# Minibinder mutations against AmmeMemoRadiSam system protein A

The target is the bacterial AmmeMemoRadiSam system protein A.

Target sequence: MKNFDLTENEKSLLLRIARRAIEGGDLKELTSLLTDNLKAKSGVFVTLKTGGEQLRGCIGNFNFNTQIYQNVYDMAKEAAFNDPRFIPLNDSELQNVKIEISVLTPFEKIDNFDDIEIGKHGLYFIKGPYRGVLLPQVAVEHNMDKKGFLEAVSMKAGLPSDAYKTGADIFTFSALVFGE

Starting binder sequence: MTKEELFEKYAPKLMKKNPDKNLKAIIGEDGSIIAFVEDEEELEKLKKAKTPEELEKLLKEMVGE

All structures and binding outcomes here are computational estimates, and none has been measured.

Trial 1. The template, meaning the best design so far, is initially the starting binder. F7->Y changes a residue in its first helix that rests against target P84 and R85. Against the target, this makes for a worse predicted binder, and the template stays. Y7 keeps R85 but loses P84, and binder D30 loses its salt bridge to target K156. The added hydroxyl may fit poorly beside the nonpolar proline ring.

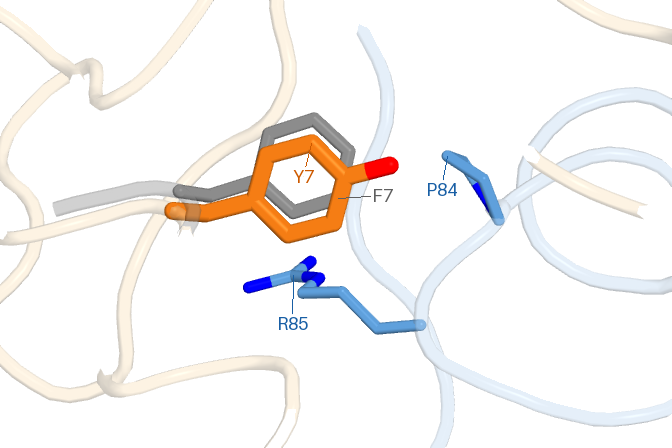
F7->Y beside target P84 and R85, with the old side chain gray, the new one orange and target residues blue. Each close-up shows one of several predicted models, with close polar atoms joined by dashes; the text follows the consensus of the predictions, so the two can differ.

Trial 2. K24->F replaces a lysine in the binder's first strand that forms a salt bridge with target E78. What it produces is tighter predicted binding, and the variant becomes the template. F24 still touches E78 and also reaches target I59 and M75. Covering these hydrophobic side chains probably outweighs the lost charge pair.

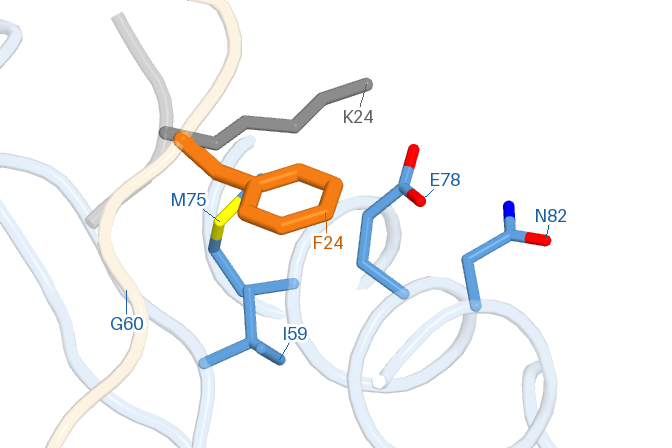
K24->F with target I59, G60, M75, E78 and N82.

Trial 3. K21->P alters a binder loop residue with no consistent target contact. The predicted verdict is strongly destabilizing for binding, so the template is unchanged. P21 makes a backbone hydrogen bond with target F62 and lies against target Y124. These gains do not explain the drop, though proline restricts the backbone and may strain the loop in this template.

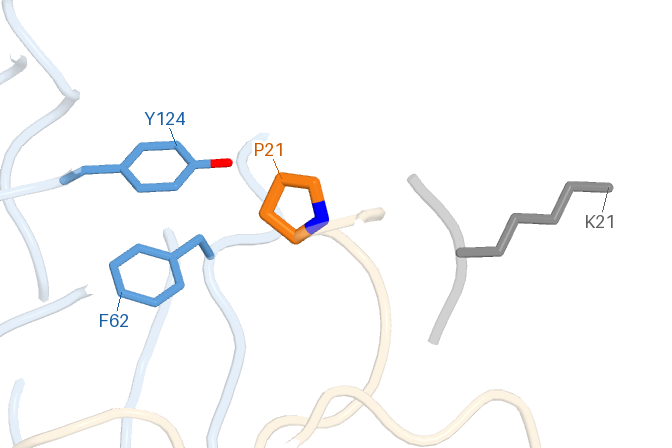
K21->P near target F62 and Y124, with the old binder superposed on the new pose.

Trial 4. K16->H changes a first-helix residue lying against target P129 and Y130. With it, the binder likely ranks below the template, and the mutation is dropped. H16 touches only Y130, and the salt bridge from binder D30 to target K156 disappears. The shorter, stiffer histidine may follow this target loop less well than lysine.

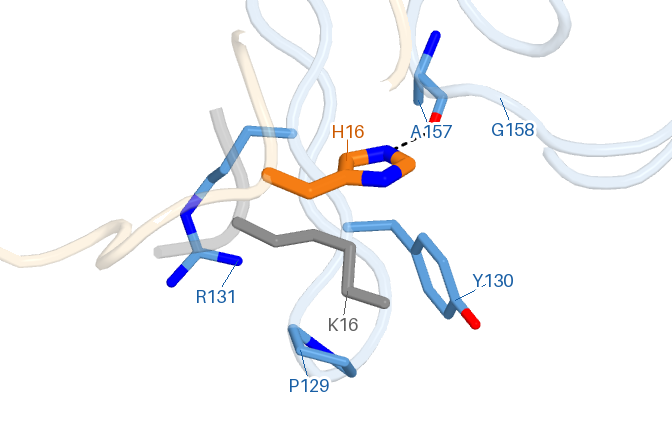
K16->H with target P129, Y130, R131, A157 and G158.

Trial 5. K16->F is paired with G28->R. Binder K16 contacts target P129 and Y130, while G28, in the first strand, only grazes target R85. The pair makes for a much worse predicted binder and is discarded. The complex cannot be modelled reliably, so there are no new contacts to read. An arginine at 28 could crowd and repel R85, but neither mutation is tested alone.

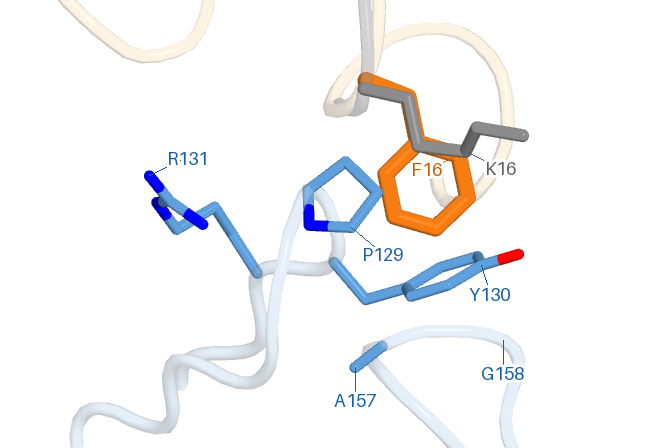
K16->F with target P129, Y130, R131, A157 and G158.

Trial 6. K16->A shortens the same lysine, which lies along target P129 and Y130, to a methyl group. What this produces is weaker predicted binding, and the template stands. A16 keeps P129 but no longer reaches Y130. As with histidine, partial coverage of the target loop seems to be a cost in this template.

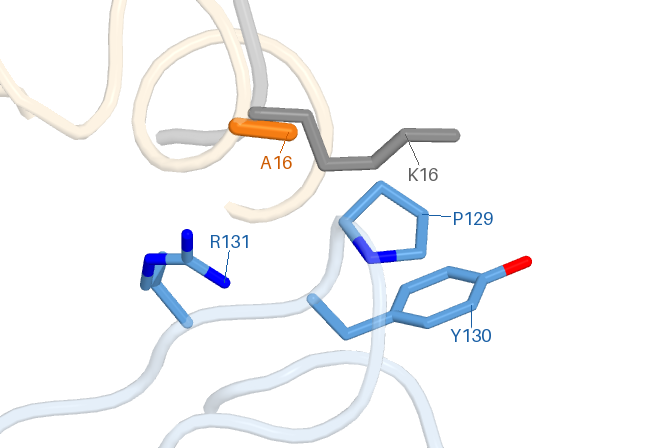
K16->A with target P129, Y130 and R131.

Trial 7. P19->G and D30->N change two binder loops. P19 leans on target R131, and D30 forms the salt bridge with target K156. The predicted verdict is strongly destabilizing, and neither mutation is kept. G19 hardly meets R131, and N30 only brushes target Q137, V138 and E141. Binder G31 and I33 also lose their backbone hydrogen bonds to target L135 and V133. Removing the charge may unseat that loop, and glycine may loosen the other, but the effects cannot be separated.

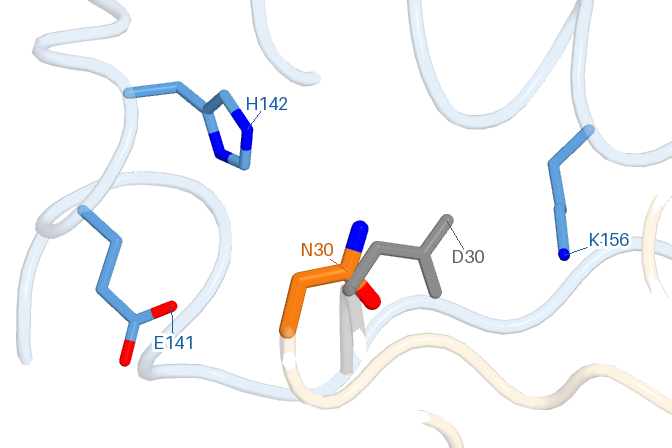
D30->N with target E141, H142 and K156.

Trial 8. E29->V and I33->K both fall in the loop after the binder's first strand. E29 touches target L55, while I33 sits against target F62 and V133 and shares a backbone hydrogen bond with V133. With both mutations, the binder likely ranks far below the template, which is retained. No trustworthy pose emerges. Burying a lysine among hydrophobic residues is a plausible cause, although V29 may contribute.

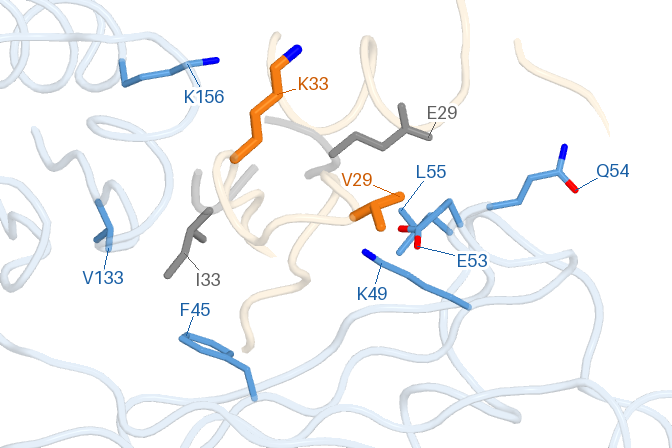
E29->V and I33->K near target F45, L55, V133 and K156, with the variant superposed on the earlier design's pose.

Trial 9. I27->A comes with K47->R. Binder I27, in the first strand, contacts target F45, C58 and I59, and its backbone hydrogen-bonds to C58 and R85. Binder K47, in the second helix, hydrogen-bonds to target N82. Together the mutations make for a better predicted binder, which becomes the template. A27 gives up I59 but keeps the other contacts, backbone bonds included. R47 keeps N82, adds a hydrogen bond to the backbone of target F81, and lies against target P84 and P88. Arginine's broad, flat hydrogen-bonding group may suit this spot, but the trial cannot divide the credit.

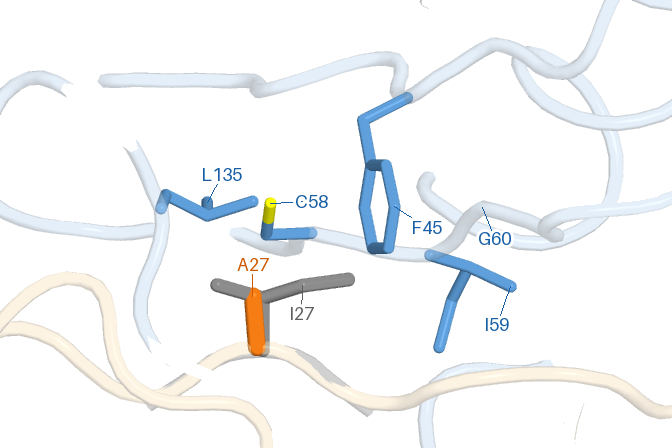
I27->A with target F45, C58, I59, G60 and L135.

Trial 10. E44->L and R47->F change the binder's second helix. E44 only skims target N82, whereas R47 hydrogen-bonds to target F81 and N82 and covers P84 and P88. What the pair produces is weaker predicted binding, so it is dropped. L44 touches N82 and F47 covers much the same surface as arginine, but the side-chain hydrogen bonds are gone, as is the backbone bond from binder E40 to N82. This suggests that nonpolar coverage alone is not enough here.

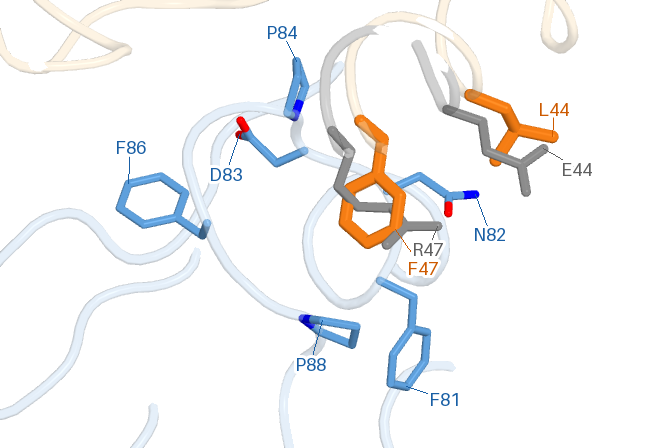
R47->F and E44->L with target F81, N82, D83, P84, F86 and P88.

Trial 11. K21->P returns, now on the template carrying A27 and R47, where K21 still has no lasting target contact. The predicted verdict is stabilizing for binding, and the variant becomes the template. P21 again makes a backbone hydrogen bond with target F62, but now nestles against target F62 and F107 instead of Y124. The mutations from trial 9 may let the loop settle differently, with the proline ring against these aromatics. The same mutation can evidently go either way depending on its background.

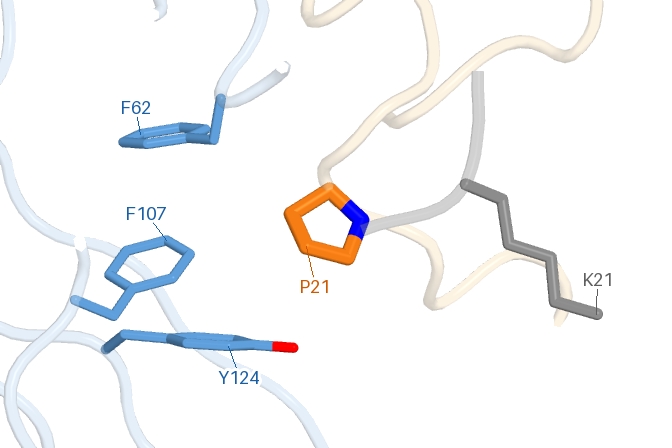
K21->P near target F62, F107 and Y124, with the old binder superposed on the new pose.

Trial 12. S32->F enlarges a binder loop residue that sits against target K156. With it, the binder likely ranks far below the template, and serine stays. F32 touches target L134, V138 and H142 as well as K156, but binder D30 loses its salt bridge to K156. The ring may push that lysine away from its partner, at a cost the extra contacts do not repay.

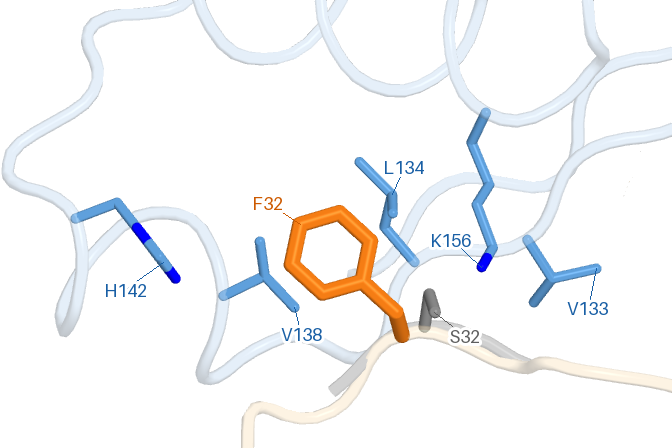
S32->F with target V133, L134, V138, H142 and K156.

Trial 13. R47->K restores the original lysine in place of the arginine that bonds to target F81 and N82 and covers P84 and P88. It makes for a much worse predicted binder and is not kept. K47 retains the hydrogen bonds but leaves both prolines, and binder E40 loses its backbone bond to N82. Target K156 also trades binder D30 for binder E8 as its salt-bridge partner. This single mutation shows that arginine matters in this template, probably because it offers both hydrogen bonding and surface coverage.

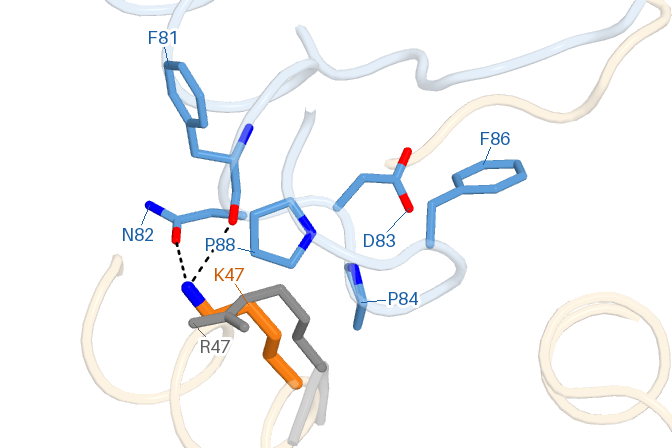
R47->K with target F81, N82, D83, P84, F86 and P88.

Trial 14. K16->A is combined with F24->I. Binder K16 contacts target P129 and Y130, and binder F24 contacts target M75 and E78. What the pair produces is tighter predicted binding, and it becomes the template. A16 just brushes P129, I24 lightly touches target I59 and G60, and binder L43 now reaches E78. These sparse contacts do not explain the gain. Isoleucine favors strand geometry and may help, since A16 alone fared worse in trial 6, but that was on a different template, so neither mutation can be credited.

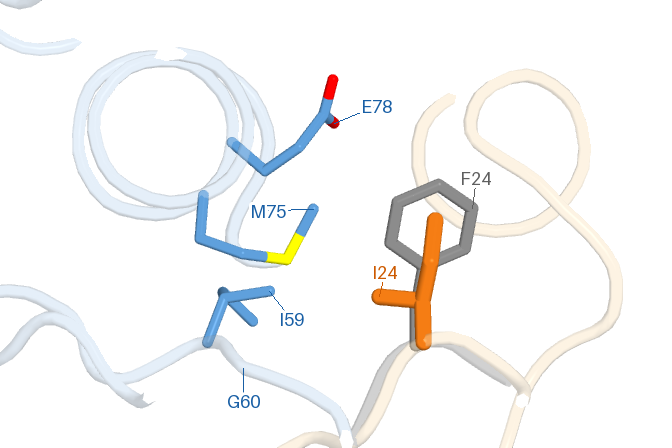
F24->I with target I59, G60, M75 and E78.

Trial 15. M15->Y and E44->R change one residue in each of the binder's first two helices. M15 rests on target R131, and E44 has a backbone hydrogen bond with target N82. The predicted verdict is strongly destabilizing, and the template holds. Y15 extends to target G132 and K156, while R44 touches N82 without the hydrogen bond. The salt bridges from binder E4 to target R85 and from binder D30 to K156 are both lost. Tyrosine may crowd K156, though R44 could share the blame.

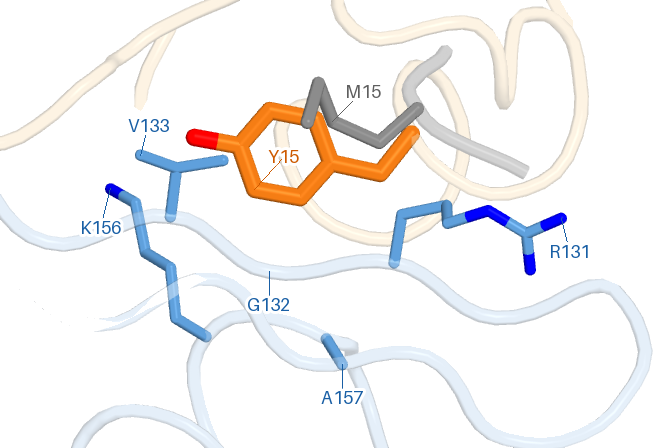
M15->Y with target R131, G132, V133, K156 and A157.

The best design overall comes from trial 14 and carries K16->A, K21->P, K24->I, I27->A and K47->R. It has a confidently modelled interface and is predicted to bind far better than the starting binder.

Final binder sequence: MTKEELFEKYAPKLMAKNPDPNLIAIAGEDGSIIAFVEDEEELEKLRKAKTPEELEKLLKEMVGE

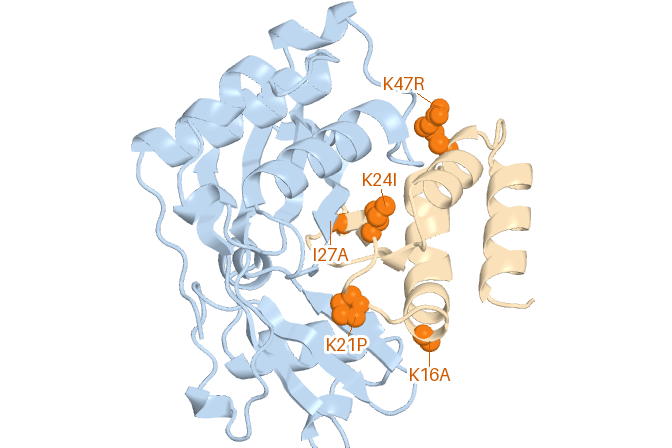
The whole final complex, with the target pale blue, the binder pale orange and side chains that differ from the start shown as orange spheres.

The predictions favor a binder anchored by backbone hydrogen bonds: binder A25 and A27 pair with target G60 and C58, and binder G31 and I33 with target L135 and V133. Around these, they favor hydrophobic I33 against target F45, F62 and V133, phenylalanine at binder 7 against target P84 and R85, and a nonpolar residue at binder 24. Alanine suffices at binder 27. Proline at binder 21 suits target F62 and F107, but helps only with A27 and R47 present.

Among charged residues, the predictions favor arginine at binder 47, which both hydrogen-bonds to and covers the target's F81 to P88 stretch. The best design also keeps acidic E4 facing target R85 and D30 facing target K156, and every variant seen to lose the D30 salt bridge ranks lower. The predictions argue against a bulky ring at binder 32, tyrosine at 7 and lysine at 47. On the weaker evidence of paired mutations, they also disfavor tyrosine at binder 15, phenylalanine at 47, and a positive charge at 28 or 33.